Mutations in a nanobody against a Plectus sambesii caspase recruitment domain-containing protein

The starting design was a 116-residue nanobody modelled against a caspase recruitment domain-containing protein from Plectus sambesii. All structures and outcomes described here were predicted by computation, and none was measured in an experiment.

Target sequence, possibly one domain of the protein: MDKQKQKAIEHHNVALINNIDPQAVVDNMFVSLLSLVEKEFIKKSNSTRRDTNCELIFILFRKREELEPFERFVEALKKTDASHKILAKAILKTYKQDKGTTGFETVSRTSLTGAEETNYGLQM

Starting binder: QLQLVESGGGLVQAGGSMRLSCAASGSVSGYTVGWHRQAPGKQRELVAAILWGLVDYDDSVKGRFTISRDNTKNTVYLQMNSLKVEDTAVYYCARSGKRVITKYYWGQGTQVTVSS

A model of the two together, with the target as the first chain:
């Protein structure tokens, strides 16, 4: 998963690990994103909900970007219920503010912090 | 068992305002609390939800309704402004589950009637 997308999820990590149902989210997830082994691991977990959610997020972070793991996670959250939809919208808002789909000020600040780290103090 | 009690419903003229309250017998902090409404013969629909500092509104109420929470009173509010006849429904408060997040606790509902 792309680093900016990971940061948007990490910003909401406490809310996500306490407030998502990992089995319900996997049931609403695009069929080919998770392997059968990964699905069984999440659905049959003997761990706590928090620990299972940490494992789900970790699996998603290791997925290749071309599989669109962020977008598919957000869509799975939206499909699950009102509680998960509010979290999906929050993650999207954080990602869009950092990337700045319409606001160049937000994008400039994020880009200077992330992309130009090695340059002489041109970053703020 | 968590109990939710809605109050503040009644009759109001179109263009008027009303505030609903949802008093919980337990914590609302760290849970999703939502207001839902059901008009006669229609499906129950989500109107507004709050989780931590995050809020979400149905498009039909954006800019007119405001959800808020008081964690010290275990109470969630719905401020309804610029009320329309189409807002007439029974309004239900719901909280997400602790063990099973998708299994909500529901109040008994409060009637809101908007007359033209």

Numbering runs sequentially along each chain and follows no antibody scheme. The binder's CDR2 lay against target helices, with Leu51 on target Asn19, Ile86 and Leu87, Leu54 on target Ile86 and Ala90, and Asp56 paired with target Lys89. Binder Trp52 and the Gly30 backbone hydrogen-bonded to target Asn19, and binder Thr32 to target Ser83. CDR3 reached from target Asn19 and Arg49 to Asp81, while framework Leu46 rested on target Ala82.

The first mutant carried Arg99Glu in CDR3, where the arginine had made a backbone hydrogen bond to target Arg49. The mutation likely made the binder tighter than the start, according to the prediction, and this mutant became the current lead. Glu99 only grazed target Arg49, so the gain may have come from removing repulsion between two positive charges.

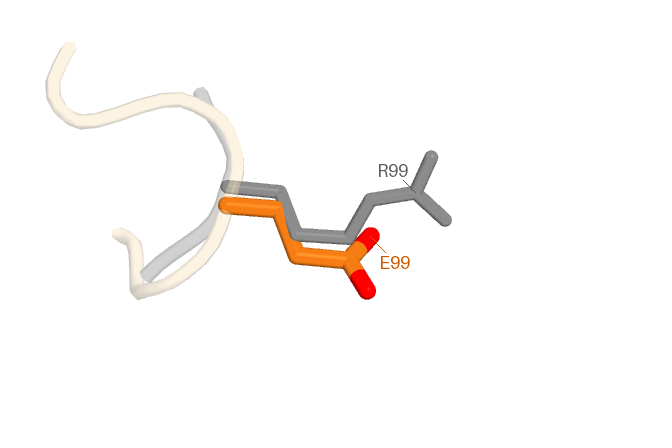
Arg99Glu, with the old binder laid onto the new pose, the old side chain gray and the new one orange; target residues, blue in other close-ups, are too distant to be drawn. Dashes in these pictures mark polar contacts in a single prediction; some don't hold up in repeat predictions, and the text doesn't count them.

Ala49Phe changed a binder CDR2 residue that had just brushed target Ile86. The predicted verdict was greatly reduced binding. The mutant could not be placed reliably on the target, perhaps because a phenyl ring did not fit in the space of a methyl group.

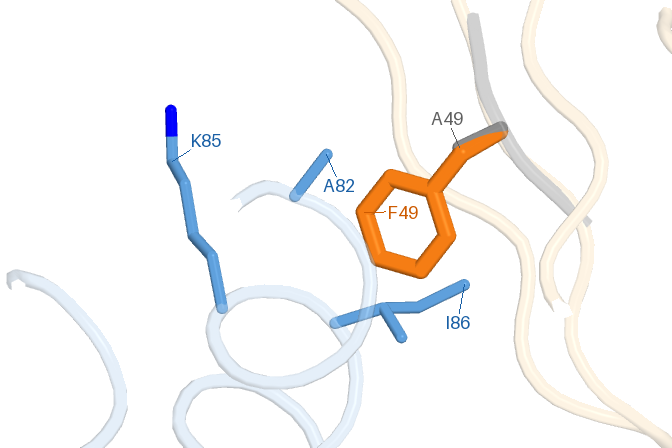
Ala49Phe laid onto the earlier pose, with target Ala82, Lys85 and Ile86.

Tyr104Arg replaced a CDR3 tyrosine that had lain against target Asp81 and hydrogen-bonded to both that residue and the target Ser83 backbone. In the model, this mutant engaged the target less strongly than the current lead did. Arg104 formed a salt bridge with target Asp81, while binder Ile101 traded target Ile20 for His84. The ion pair apparently did not repay the cost of accommodating a long, charged side chain.

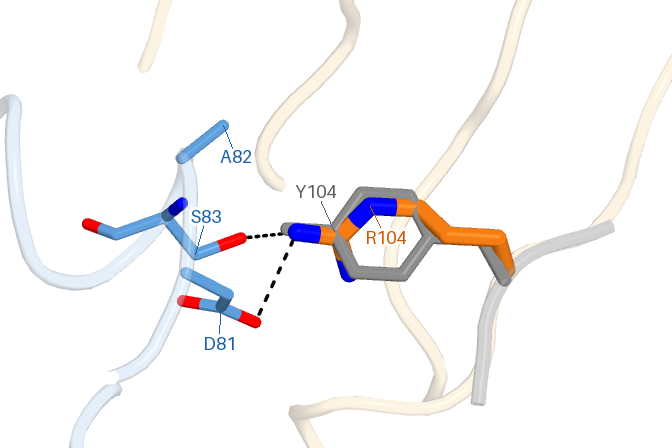
Tyr104Arg with target Asp81, Ala82 and Ser83.

Asp56Tyr altered the CDR2 aspartate that had sat against target Ile86 and formed a salt bridge with Lys89. The mutation was expected to lower affinity. Tyr56 spread across target Lys85, Ile86 and Lys89, and binder Tyr104 gained a hydrogen bond to target Ser83, but the salt bridge and the bond from binder Gly30 to target Asn19 disappeared. Broader packing seemed a poor substitute for charge pairing.

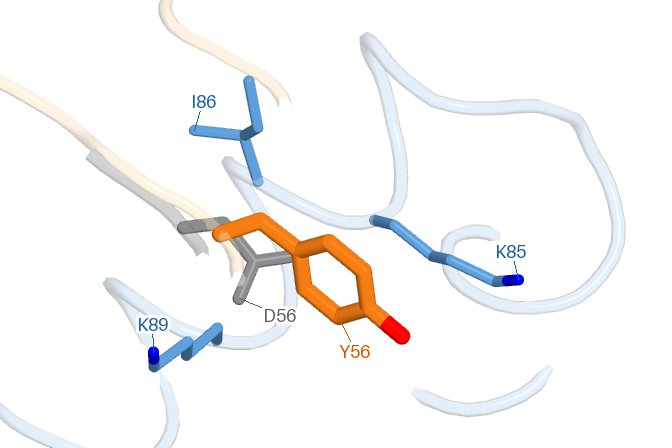
Asp56Tyr with target Lys85, Ile86 and Lys89.

Trp52Leu exchanged the CDR2 tryptophan that had hydrogen-bonded to target Asn19. The computed call was better binding, and the mutant became the current lead, carrying Leu52 and Glu99. Leu52 only skimmed target Ala15 and Asn19, and binder Gly30 lost its bond to target Asn19. These contacts did not explain the improvement.

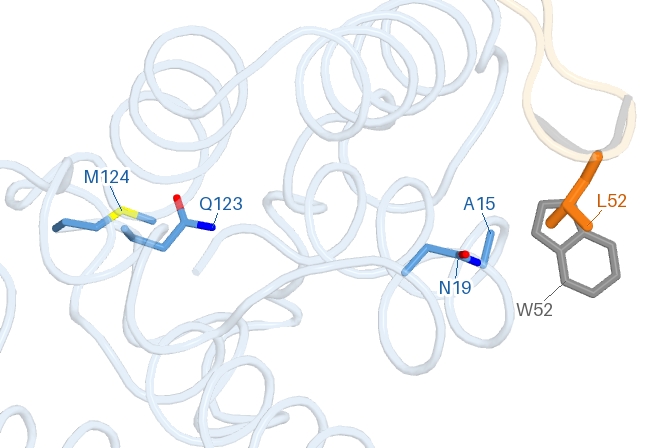
Trp52Leu with target Ala15, Asn19, Gln123 and Met124.

Tyr104Arg was then made in this new background, where the tyrosine had contacted target Asp81 and Ala82 and hydrogen-bonded to Asp81 and the backbones of Ala82 and Ser83. The mutant's predicted affinity decreased sharply. No dependable pose emerged. Arginine had now fared badly in two backgrounds, suggesting that a nearby target acid was not enough to make a positive charge welcome.

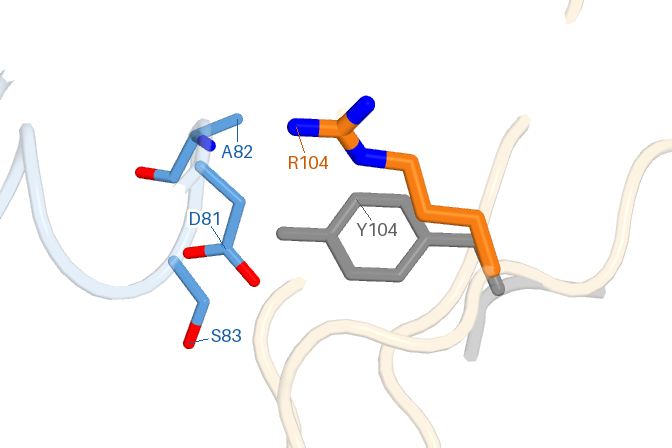
Tyr104Arg laid onto the earlier pose, with target Asp81, Ala82 and Ser83.

Asp56Ser put a small hydroxyl side chain in place of the acid that had touched target Ile86 and paired with Lys89. By prediction, it likely made the binder far looser than the current lead. Ser56 still met target Ile86 and hydrogen-bonded to Lys89, but a neutral hydroxyl probably held the lysine much less well than a carboxylate.

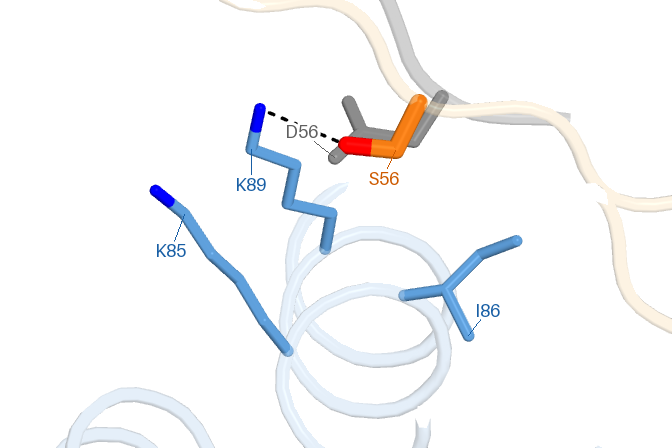
Asp56Ser with target Lys85, Ile86 and Lys89.

Ile101Ser changed the CDR3 residue that had nestled against target Asn19, Ile20 and Arg49. The modelled verdict was much reduced binding. Ser101 kept no consistent contact and the pose shifted: CDR1 gained contacts with target Asn18 and Asn19, while binder Tyr104 let go of target Asp81 and Ser83. A nonpolar side chain at 101 appeared to help seat CDR3.

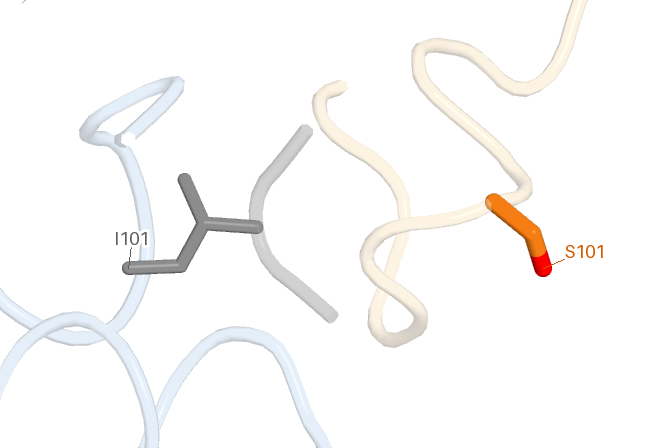
Ile101Ser, with the old binder laid onto the new pose and no target residue near enough to draw.

Asp56Asn swapped the acid beside target Ile86 and Lys89 for its amide. The mutant was predicted to engage the target less strongly than the current lead did. Asn56 touched both residues, with a hydrogen bond to target Lys89 replacing the salt bridge. Because the shape hardly changed, this was the clearest sign that the charge itself mattered.

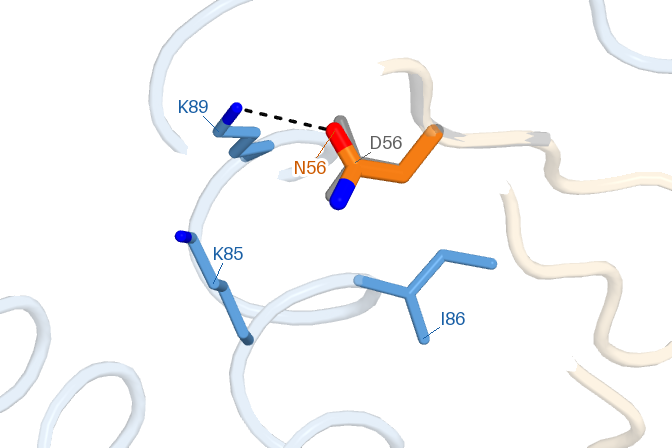
Asp56Asn, with the old binder laid onto the new pose, beside target Lys85, Ile86 and Lys89.

Tyr104Asn replaced the ring that had contacted target Asp81, Ala82 and Ser83. The mutation was expected to leave affinity about intact, and the current lead was kept. Asn104 made no lasting contact, while binder Ile101 picked up target His84. The tyrosine's contacts thus looked dispensable, implying that arginine's penalty came from its own charge or length.

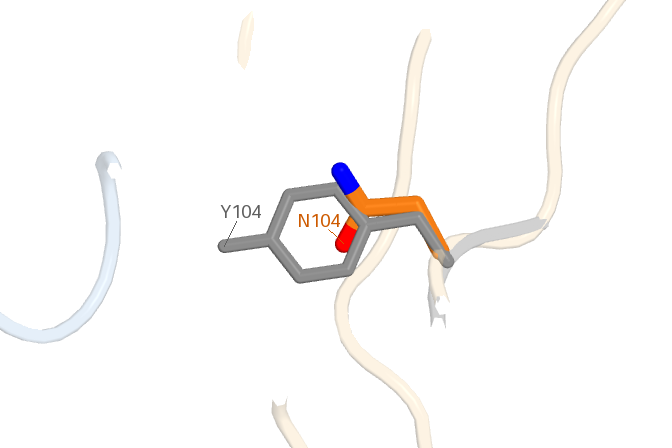
Tyr104Asn, with the old binder laid onto the new pose and no target residue near enough to draw.

Thr32Asn, Ile101Asp and Tyr104Lys came together. The threonine had bonded to target Ser83, the isoleucine had rested on target Asn19, Ile20 and Arg49, and the tyrosine had met target Asp81 through Ser83. The computed call was far worse binding. The model settled on no trustworthy pose. Losing nonpolar surface at 101 and adding positive charge at 104 both echoed earlier losses, but no single mutation could be blamed.

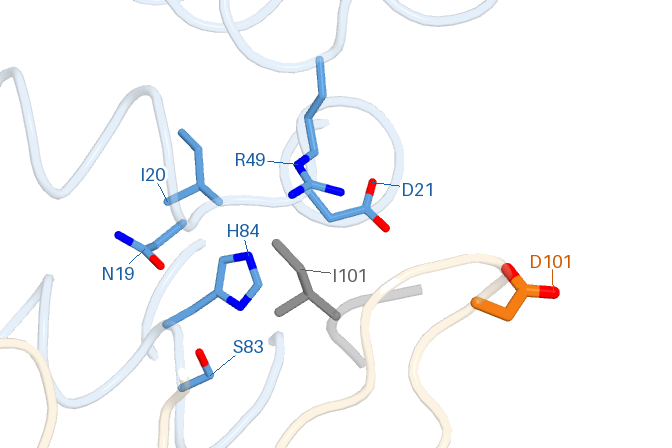
Ile101Asp in the triple mutant, laid onto the earlier pose, with target Asn19, Ile20, Asp21 and Arg49.

Leu52Trp, Gly53Ser and Ile101Pro were also combined. The leucine had skimmed target Ala15 and Asn19, the glycine had lacked a regular partner, and the isoleucine had lain on target Asn19, Ile20 and Arg49. Predicted affinity increased greatly, and this mutant, which retained Glu99, became the current lead.

The restored Trp52 lay against target Val14, Ala15 and Tyr120 and hydrogen-bonded to Asn19, as did the binder Gly30 backbone. Ser53 bonded to the backbone of target Glu117. Pro101 fitted against target Asn19, Asp21 and Arg49, and binder Thr102 gained packing and a hydrogen bond with target Asp21. Proline may have stiffened CDR3 while keeping a nonpolar face, although the three mutations' contributions could not be separated.

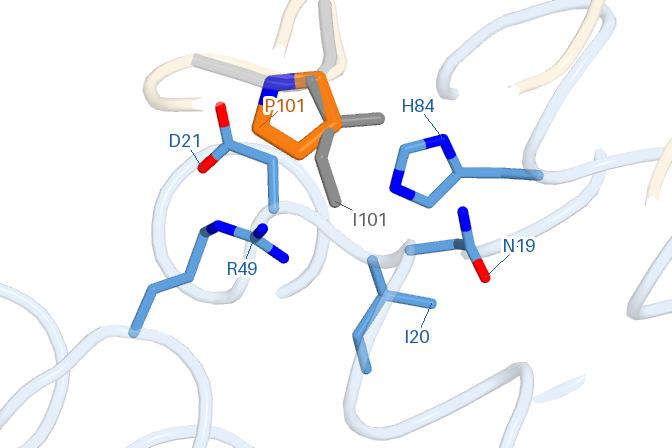
Ile101Pro in the triple mutant, with the old binder laid onto the new pose, beside target Asn19, Ile20, Asp21 and Arg49.

Asp56Met placed a flexible, nonpolar side chain where the aspartate had still touched target Ile86 and paired with Lys89. In the prediction, it likely made a far looser binder than the current lead. Met56 lay along target Lys85, Ile86 and Lys89 without a salt bridge. Like tyrosine, serine and asparagine, it presumably suffered for lacking the negative charge.

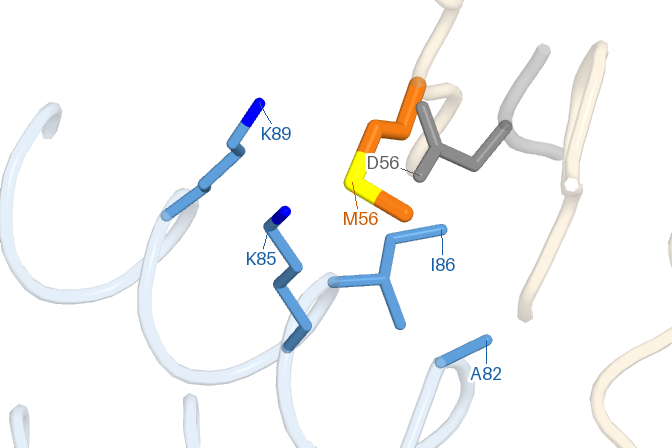
Asp56Met with target Ala82, Lys85, Ile86 and Lys89.

Thr102Tyr enlarged the CDR3 residue that had leaned on target Asp21 and hydrogen-bonded to it. The predicted verdict was severely reduced binding. No reliable placement was found, possibly because the ring was too large for the site and carried its hydroxyl too far out.

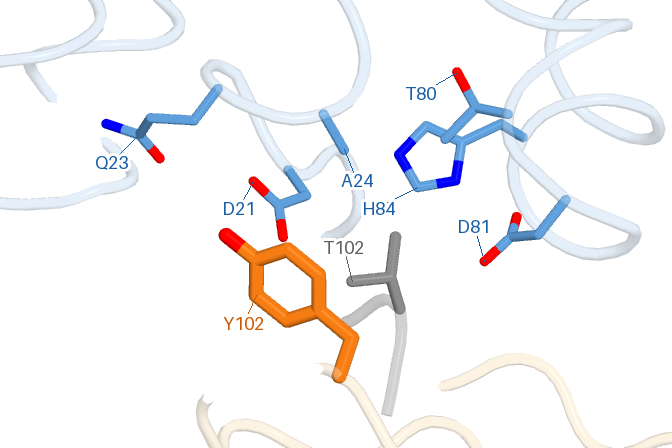
Thr102Tyr laid onto the earlier pose, with target Asp21, Ala24, Asp81 and His84.

Trp52Met replaced the indole that had covered target Val14, Ala15 and Tyr120 and bonded to Asn19. As modelled, the mutant engaged the target less strongly than the current lead did. Met52 kept only target Ala15, and binder Gly30 lost its bond to target Asn19. Tryptophan's value seemed to depend on context, since it had lacked this broad packing in the background where leucine outranked it.

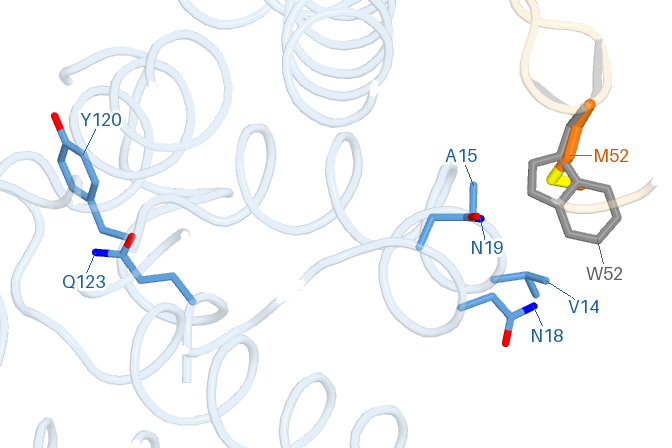
Trp52Met with target Val14, Ala15, Asn19 and Tyr120.

Trp52Asn, Val55Thr and Thr102Ser were made at once. The tryptophan had contacted target Val14, Ala15, Asn19 and Tyr120, the valine had made no stable contact, and the threonine had held target Asp21. Together they were expected to lower affinity greatly. Asn52 found no steady partner, Thr55 grazed target Ile86, and Ser102 only brushed target Asp21, Ala24, Asp81 and His84. Thinner contacts in both loops probably contributed, in unknown shares.

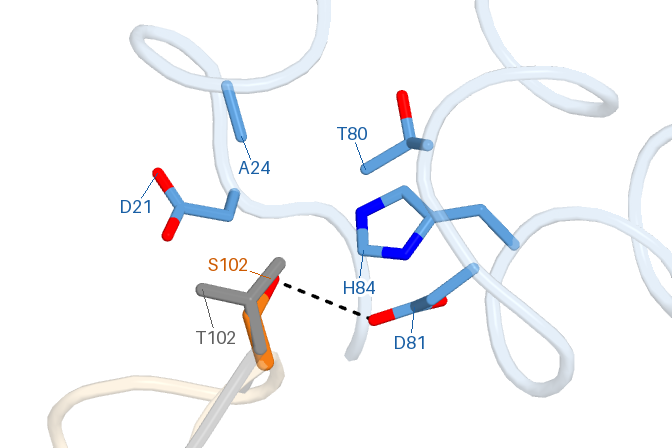
Thr102Ser in the triple mutant, with target Asp21, Ala24, Asp81 and His84.

Leu54Gln, Glu99Arg and Pro101Asp formed the next mutant. The leucine had rested on target Ile86 and Ala90, the glutamate had grazed target Arg49, and the proline had met target Asn19, Asp21 and Arg49. The modelled call was far worse binding. Gln54 scarcely reached target Ile86, and neither Arg99 nor Asp101 held a contact. The pose shifted, with CDR1 gaining contacts at target Asn18 and Asn19, binder Thr32 losing its bond to target Ser83, and binder Leu51 leaving target Asn19 and Leu87. Making two nonpolar contacts polar was a plausible cause, though the returning arginine may have added to it.

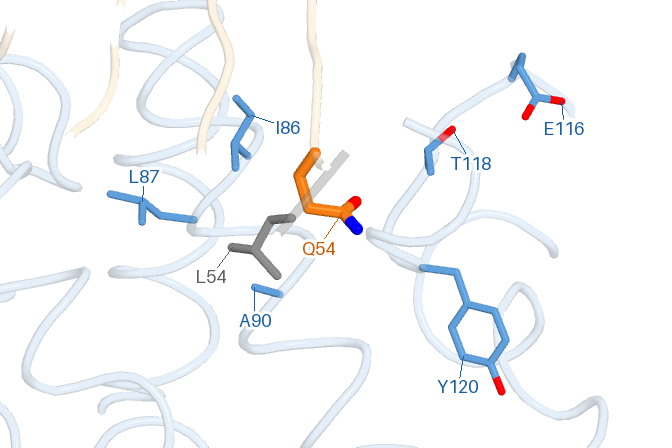
Leu54Gln in the triple mutant, with target Ile86, Leu87, Ala90 and Tyr120.

Thr102Ser was then made alone, taking one methyl group from the residue that had packed against and bonded to target Asp21. The mutant's computed affinity decreased steeply. Ser102 kept the hydrogen bond but not the packing, and binder Trp52 lost target Ala15. The methyl group probably filled space and oriented the hydroxyl, giving threonine a fit that neither serine nor tyrosine matched.

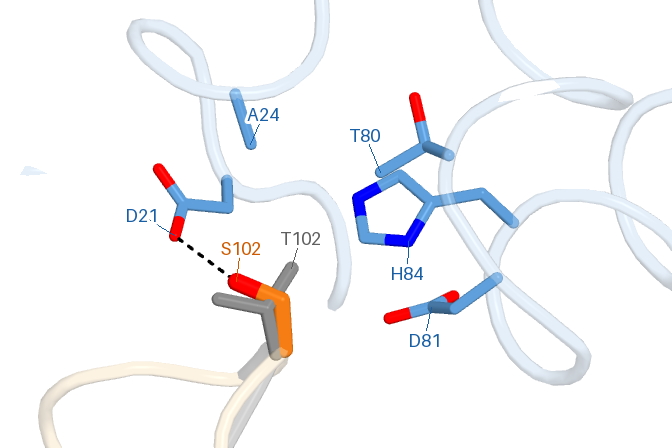
Thr102Ser with target Asp21, Ala24, Thr80, Asp81 and His84.

Ser29Asn, Ser53Val and Leu54Ile were introduced together. Binder Ser29 had lacked a consistent contact, Ser53 had bonded to the target Glu117 backbone, and Leu54 had lain on target Ile86 and Ala90. By prediction, the set likely left the binder neither tighter nor looser, and the current lead stayed. Asn29 brushed target Met124, Val53 met target Tyr120, Ile54 kept target Ala90, and binder Trp52 gained target Asn18. The new packing may have offset the losses, which included binder Leu51 on target Ile86 and binder Thr102 on target Asp21.

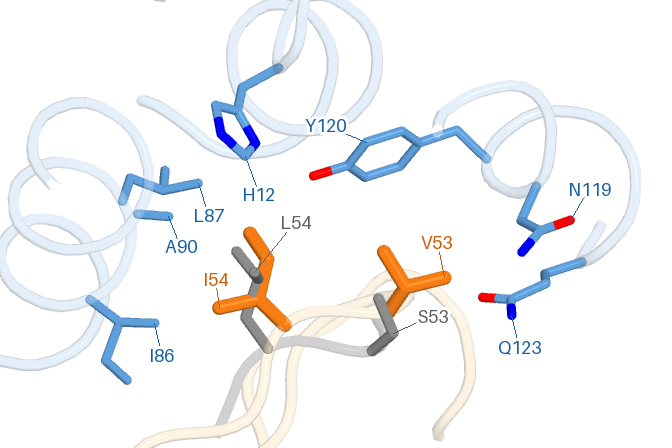
Leu54Ile and Ser53Val with target Ile86, Leu87, Ala90 and Tyr120.

The best design overall was the lead produced by Leu52Trp, Gly53Ser and Ile101Pro. With position 52 back to tryptophan, it differed from the start by Gly53Ser, Arg99Glu and Ile101Pro. It ranked far above the start in predicted binding, and its interface was modelled with confidence.

Final binder: QLQLVESGGGLVQAGGSMRLSCAASGSVSGYTVGWHRQAPGKQRELVAAILWSLVDYDDSVKGRFTISRDNTKNTVYLQMNSLKVEDTAVYYCARSGKEVPTKYYWGQGTQVTVSS

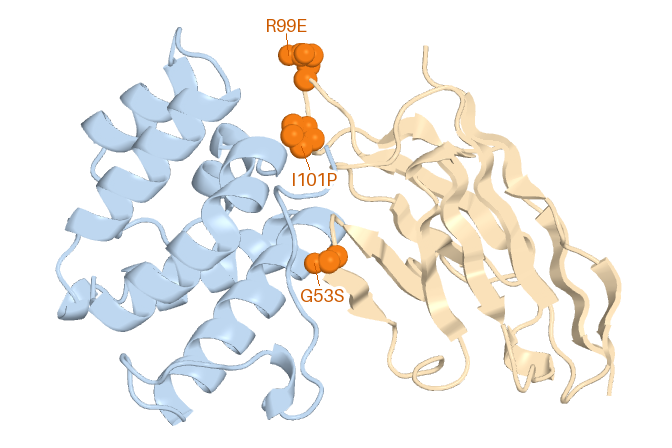
The whole final complex, with the target pale blue, the binder pale orange and the side chains that differ from the start as orange spheres.

Taken together, the predictions favored a binder anchored through CDR2 and CDR3. The clearest preference was for a negative charge at binder position 56, opposite target Lys89, where all four neutral replacements of aspartate ranked lower. Nearby, binder Leu51 and Leu54 covered the nonpolar patch of target Ile86, Leu87 and Ala90, though neither was tested alone. Tryptophan was favored at 52 when it could pack on target Val14, Ala15 and Tyr120 as well as bond to Asn19. Position 53 accepted serine or, alongside other mutations, valine. In CDR1, Gly30 and Thr32 added hydrogen bonds to target Asn19 and Ser83.

In CDR3, the predictions favored glutamate over arginine at 99 near target Arg49, a nonpolar residue at 101 (proline in the best design), and threonine at 102 beside target Asp21. Position 104 tolerated tyrosine or asparagine. They argued against a bulky ring at binder position 49, serine or tyrosine at 102, small polar residues at 101, and a long, positively charged side chain at 104.